Mutating a minibinder against a bacterial PaaR repeat-containing protein

The starting design was a 91-residue minibinder that laid several β-strands and their loops against a bacterial PaaR repeat-containing protein, at a site made mostly of loops and a short helical stretch.

Target sequence: MPPAARIGDKISHLATGVTPGPPTGTIGPPGGQALPPGTPGGPLLGVSSVLIGGKPAAVVGTVCVCEKPPQHAVLLLTNRIVPAVPPPLRRVLIGGHQAARRGDATTCKAVVSTGATTVLIGG

Starting binder sequence: GLSVRIRGNDVSVRFDADSPYEKLEIVRGSDVKNLYPKEVKGYRSLSVSFKDKNGNRYVLDLVQDKKTGKYIAAVLLDANGRILAFFVRAQ

Binder Y43, K41, S45, V40, V63, A73 and V75 covered the target segment from V74 to T78. To one side, binder L35 met target P40. To the other, binder I83, F86 and V88 lay over a patch that included target V82, P83 and T107. Binder D61 formed a salt bridge with target R80, and binder R82 hydrogen-bonded to the backbone of target G96.

All structures and binding effects here were computed, and only experiments could confirm them. Each variant was built on the best design so far, the reference, and compared with it.

The first variant paired A73E with R82V and was predicted to be strongly deleterious. The binder could no longer be placed reliably, so there were no new contacts to read. Its A73, on strand 8, had sat against target T78, where a larger, charged side chain may not fit, while a valine could not reproduce the arginine's bond to target G96. Either change could have been responsible.

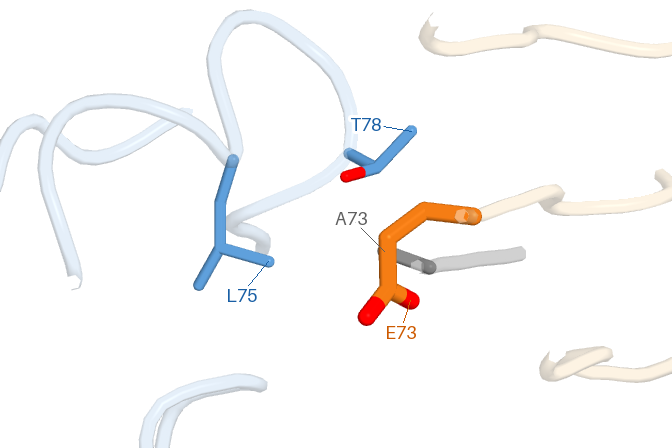
A73E beside target L75 and T78, with the old side chain in gray, the new one in orange and target residues in blue. Dashes in these pictures mark polar contacts in a single prediction; the discussion ignores those that don't recur across predictions.

S45N, on strand 6, scored above the reference. The serine had only rested against target L76. The asparagine kept that contact, reached target L77 and hydrogen-bonded to its backbone, while binder D61 gained contact with target T78. The longer amide was probably better able to reach the main chain in this leucine-rich stretch. This variant became the reference.

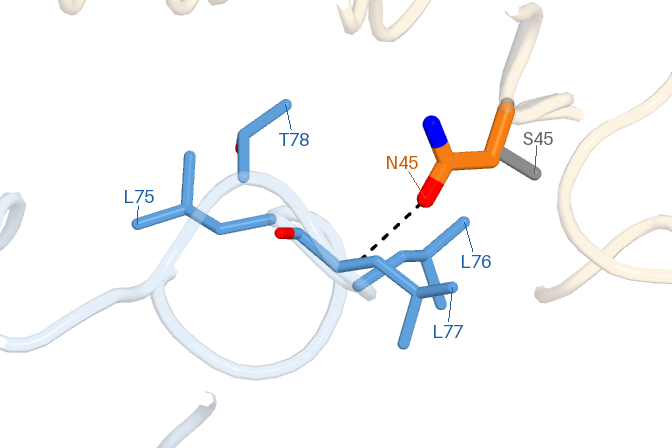
S45N with target L75, L76, L77 and T78.

P37E together with Y43W was expected to hurt badly. The binder's loop proline had touched target P36, whereas the glutamate found no lasting partner. The tryptophan still met target V74, as the tyrosine had, but the binder shifted, its V40 and K41 left target L76 and V74, and the new N45 hydrogen bond broke. A bulkier ring or a looser loop could each have disturbed the fit.

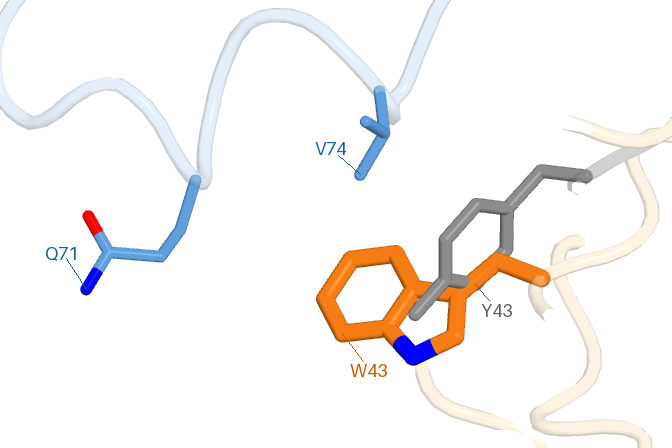
Y43W with target Q71 and V74.

The combination of L35Y and A73Y scored far below the reference, and no dependable binding mode emerged. Binder L35, on strand 4, had lain against target P40 and L77, and binder A73 against target T78. Putting large rings at both places may have crowded the interface, though their effects could not be separated.

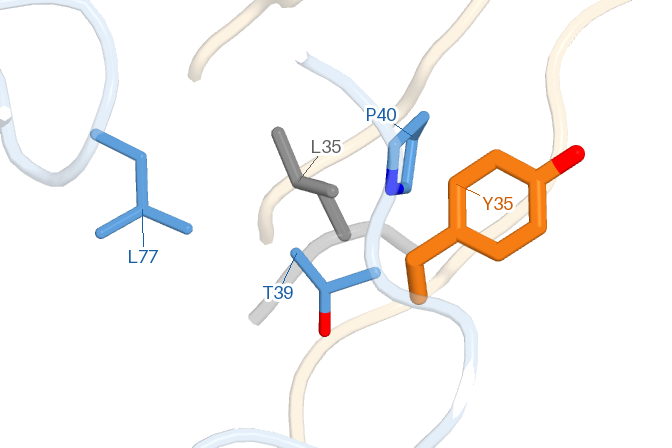
L35Y, with the variant overlaid on the earlier design's pose, near target T39, P40 and L77.

N34I with V63T was predicted to be beneficial. Binder position 34 made no consistent target contact as either residue. On strand 7, the valine had offered only nonpolar contact to target L75 and T78. Threonine, of nearly the same shape, stayed against L75 and added hydrogen bonds to its backbone and to T78. Binder K38 also picked up target Q33 and L77, although binder L35 and K41 lost target P40 and V74. The threonine was the more visible explanation, but an indirect effect of I34 remained possible. Both mutations were carried forward.

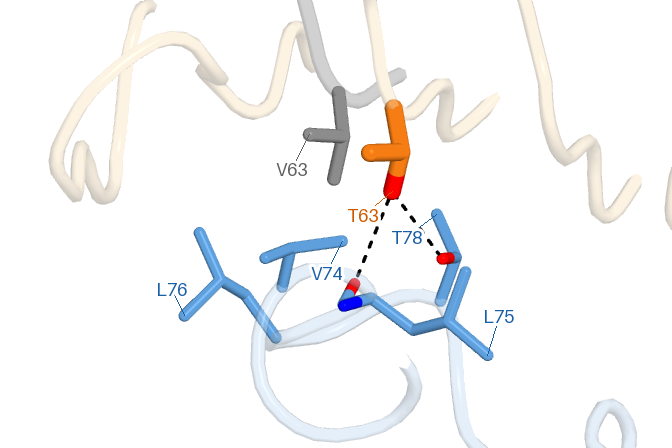
V63T with target V74, L75, L76 and T78.

For L77D, on the binder's strand 8, the predicted effect was neutral. The leucine had only grazed target R80, and the aspartate formed a salt bridge with it. Other contacts came and went, including a loss of close contact between binder T63 and target L75. An exposed ion pair often gains little after the cost of shedding water, and binder D61 already supplied one. The reference was kept.

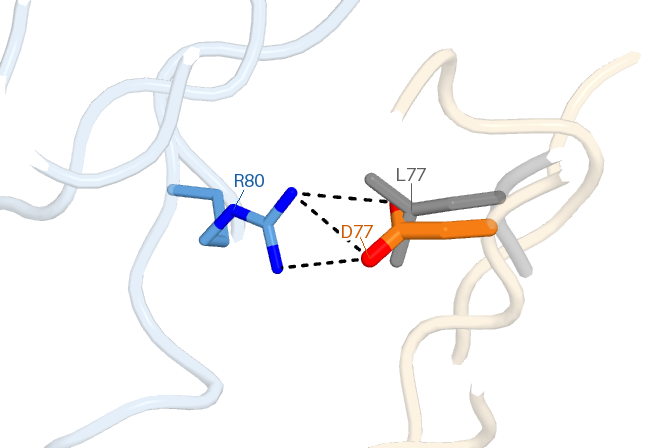
L77D with target R80.

Y43M and F86I, made together, were predicted to be markedly deleterious. The methionine extended from target V74 to L76, and the isoleucine, on strand 9, kept target V82 and added T107. Yet the binder moved, its P37 came away from target P36 and L77, and its K38 lost the bond to target Q33. The two aromatic rings may have helped set its orientation in a way the aliphatic replacements could not.

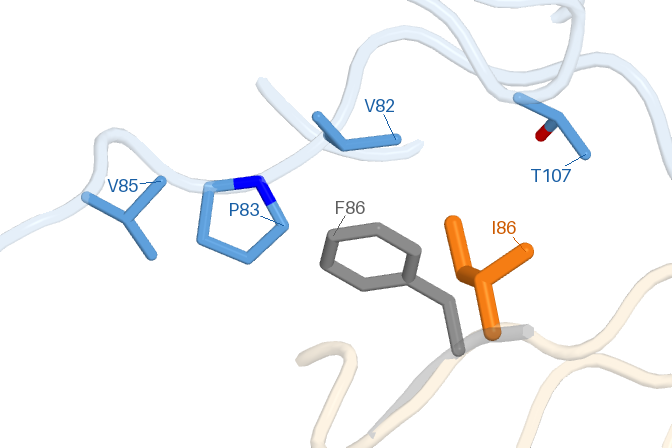
F86I with target V82, P83, V85 and T107.

K38R plus L77M scored about level with the reference and was not retained. On strand 5, the lysine had bonded to target Q33 and touched target L77. The arginine bonded to the backbone of target Q33 and A34 and also reached target L76, while the methionine lay more fully against target R80 than the leucine had. The extra contacts did not explain the flat result.

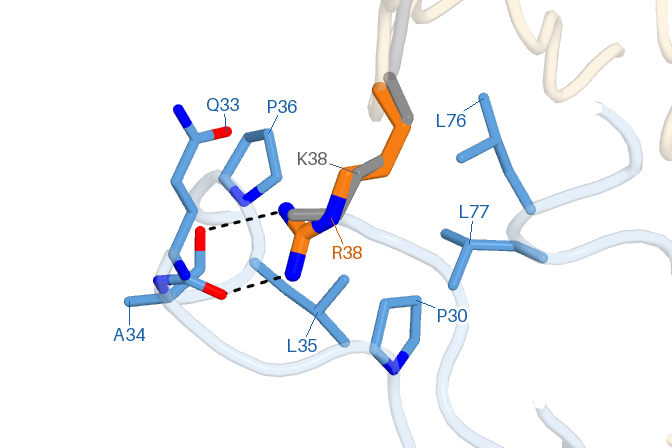
K38R with target Q33, A34, L76, L77 and neighboring residues.

T63S was expected to hurt. The serine still touched target L75 and T78, but exchanged the threonine's hydrogen bonds to them for a bond to the backbone of target V74. Binder R82 also lost its bond to target G96. A hydroxyl alone was apparently insufficient, and the threonine's methyl group may have held it in a useful orientation.

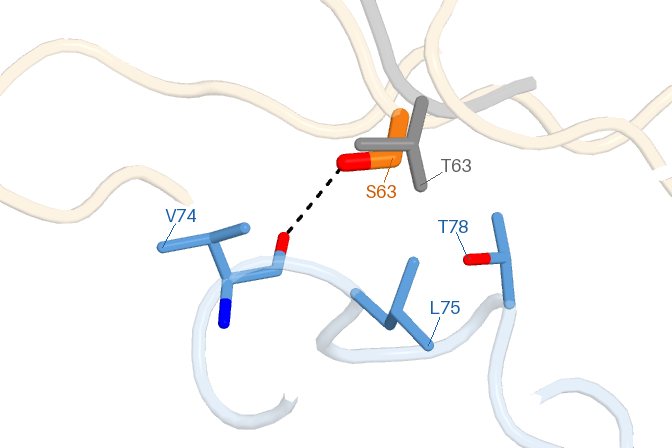
T63S with target V74, L75 and T78.

Y21D, in a binder loop, scored below the reference. The tyrosine had lain against target P83 and P87 and hydrogen-bonded to the P83 backbone. The aspartate made no persistent contact, and binder P37 lost target P36. Aromatic rings stack well on prolines, and a short, charged side chain probably could neither reach nor complement that surface.

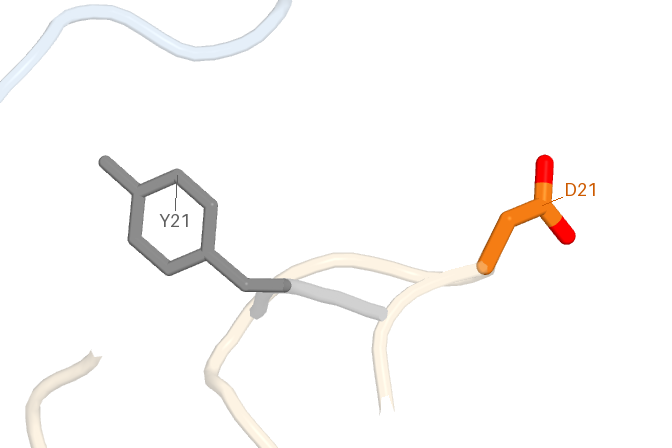
Y21D, with the old binder overlaid on the new pose and no target residue near enough to be drawn.

T63L was predicted to be deleterious. The leucine spread across target V74, L75 and L76 but could not make the threonine's hydrogen bonds. Binder N45 also lost a backbone bond, by then to target L75, and binder I72 lost contact with that residue. Taken with the serine result, this suggested that the position needed both a hydroxyl and a compact, branched shape.

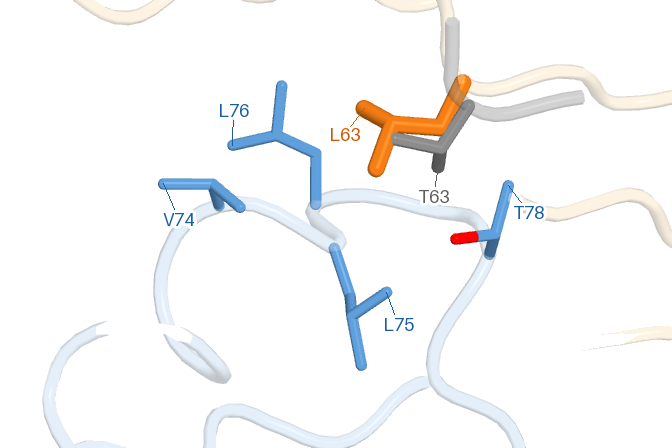
T63L with target V74, L75, L76 and T78.

A73I with V75A, both on strand 8, fell far below the reference in score, leaving the binder's placement uncertain. Binder A73 had only brushed target L75 and T78, while binder V75 rested on T78. Moving bulk from one position to the other may have spoiled the fit around that threonine. Every enlargement of A73 had now come with an unreliable pose, though always alongside another mutation.

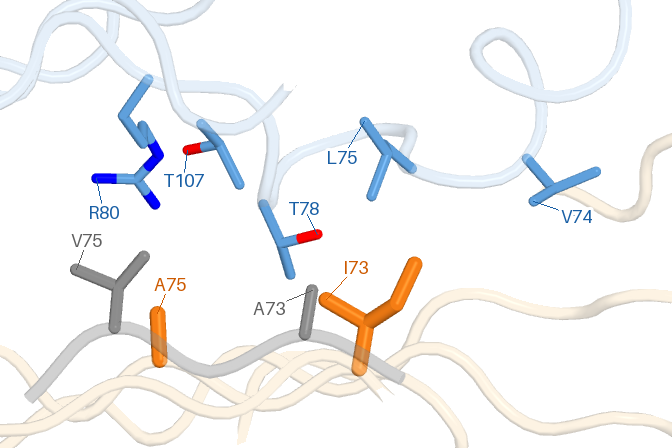
A73I and V75A with target V74, L75, T78, R80 and T107.

The pairing of P37Y and D61S was predicted to be neutral. The tyrosine gave up the proline's contacts with target P36, T39 and L77. On strand 7, the serine replaced the salt bridge to target R80 with a hydrogen bond. Binder L35 and Y36 gained target P40, while binder K38 lost its partners and N45 its bond to target L75. The salt bridge thus looked dispensable, at least in this combination. Neither mutation was kept.

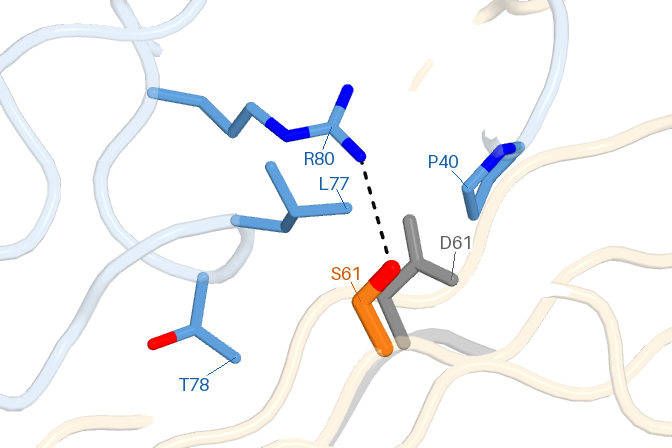
D61S with target P40, L77, T78 and R80.

K38R on its own made no appreciable difference to the score. The arginine bonded to the backbone of target Q33 and added contact with target L76 to the lysine's contact with L77, while binder I72 and I83 lost target L75 and G61. Either long, basic side chain seemed to serve, and the lysine stayed.

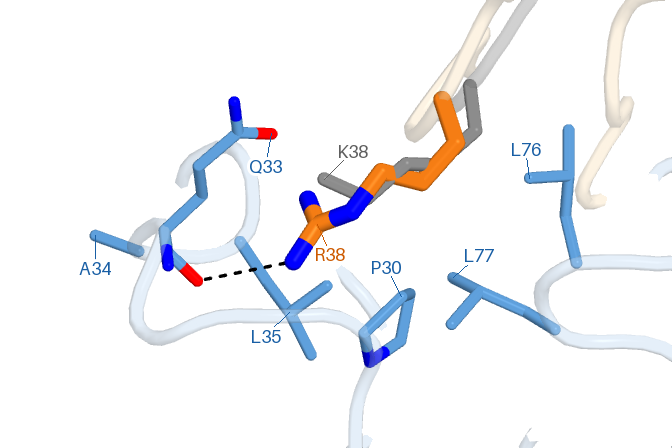
K38R with target Q33, A34, L76, L77 and neighboring residues.

K38P combined with E39K was expected to hurt severely. The proline touched target Q33 but lacked the lysine's hydrogen bond and its reach to target L77. Binder E39 had scarcely met target L76, and its replacement held no contact. These losses seemed small for so large a drop. Proline may have distorted strand 5, since it has no backbone NH, but the charge reversal could also have mattered.

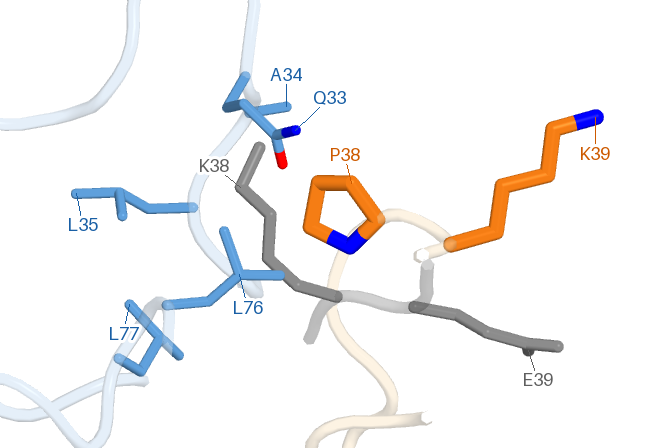
K38P and E39K with target Q33, A34, L35, L76 and L77.

D61S with V88F was expected to help. The serine again traded the salt bridge for a hydrogen bond to target R80. On strand 9, the valine had reached only target T107, whereas the phenylalanine lay against target H72, L75, T107, C108 and K109. Binder L35 and V59 gained target P40 and G41, and N45 bonded to the target V74 backbone, although binder P37 and K38 lost contacts. The ring plausibly filled space that valine left empty, but it was never tested without D61S. The pair became the reference.

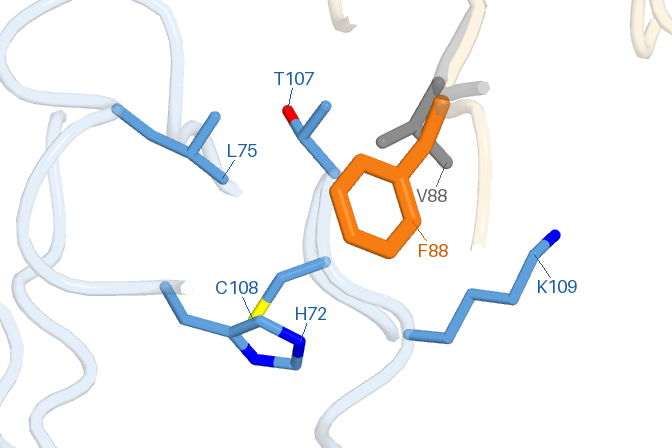
V88F with target H72, L75, T107, C108 and K109.

Y21W with G81L scored well below this reference. The tryptophan did not maintain the tyrosine's contacts with target P83 and P87. The binder's loop glycine had skimmed target G42, P43 and H97, and the leucine pressed against target G41 and P43. Binder L35 and V59 lost target P40 and G41, and binder L62 lost its backbone hydrogen bond to target T78. The leucine may have pushed the surfaces apart, though losing the tyrosine could also have contributed.

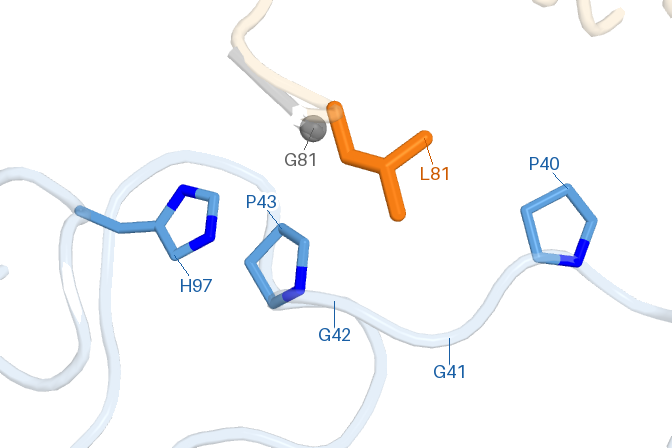
G81L with target P40, G41, G42, P43 and H97.

The best design overall therefore carried N34I, S45N, D61S, V63T and V88F. It scored far above the start, and its interface was predicted with confidence.

Final binder sequence: GLSVRIRGNDVSVRFDADSPYEKLEIVRGSDVKILYPKEVKGYRNLSVSFKDKNGNRYVLSLTQDKKTGKYIAAVLLDANGRILAFFFRAQ

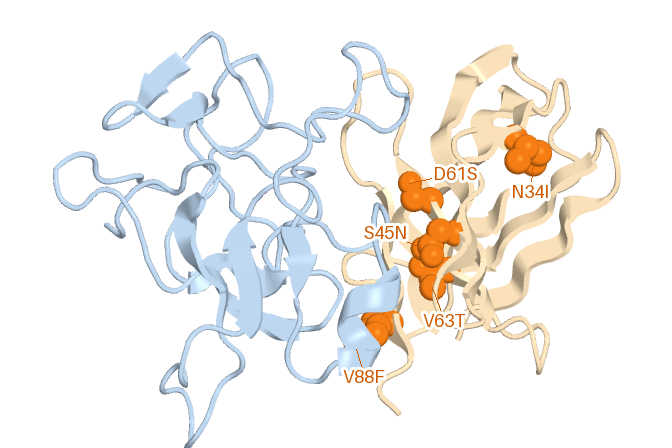
The final complex, with the target in pale blue, the binder in pale orange and side chains that differ from the start as orange spheres.

The predictions favored a binder that gripped target V74 through T78 with small polar side chains set among nonpolar ones. The clearest preferences were asparagine over serine at binder position 45, reaching the target backbone, and threonine over serine or leucine at 63, bonding to target L75 and T78. Around that center, they favored tyrosine at 21 against target P83 and P87 and, on evidence from paired mutations, phenylalanine at 88 between target H72, L75 and T107 to K109. Binder Y43 and F86, over target V74 and V82, also looked worth keeping.

Charge pairing mattered less. Serine at binder position 61 sufficed opposite target R80, an added salt bridge from 77 brought no predicted gain, and lysine and arginine were interchangeable at 38. The predictions argued against aspartate at 21 and, less certainly because these came in pairs, against enlarging binder A73 or G81, replacing its Y43, or putting proline into strand 5.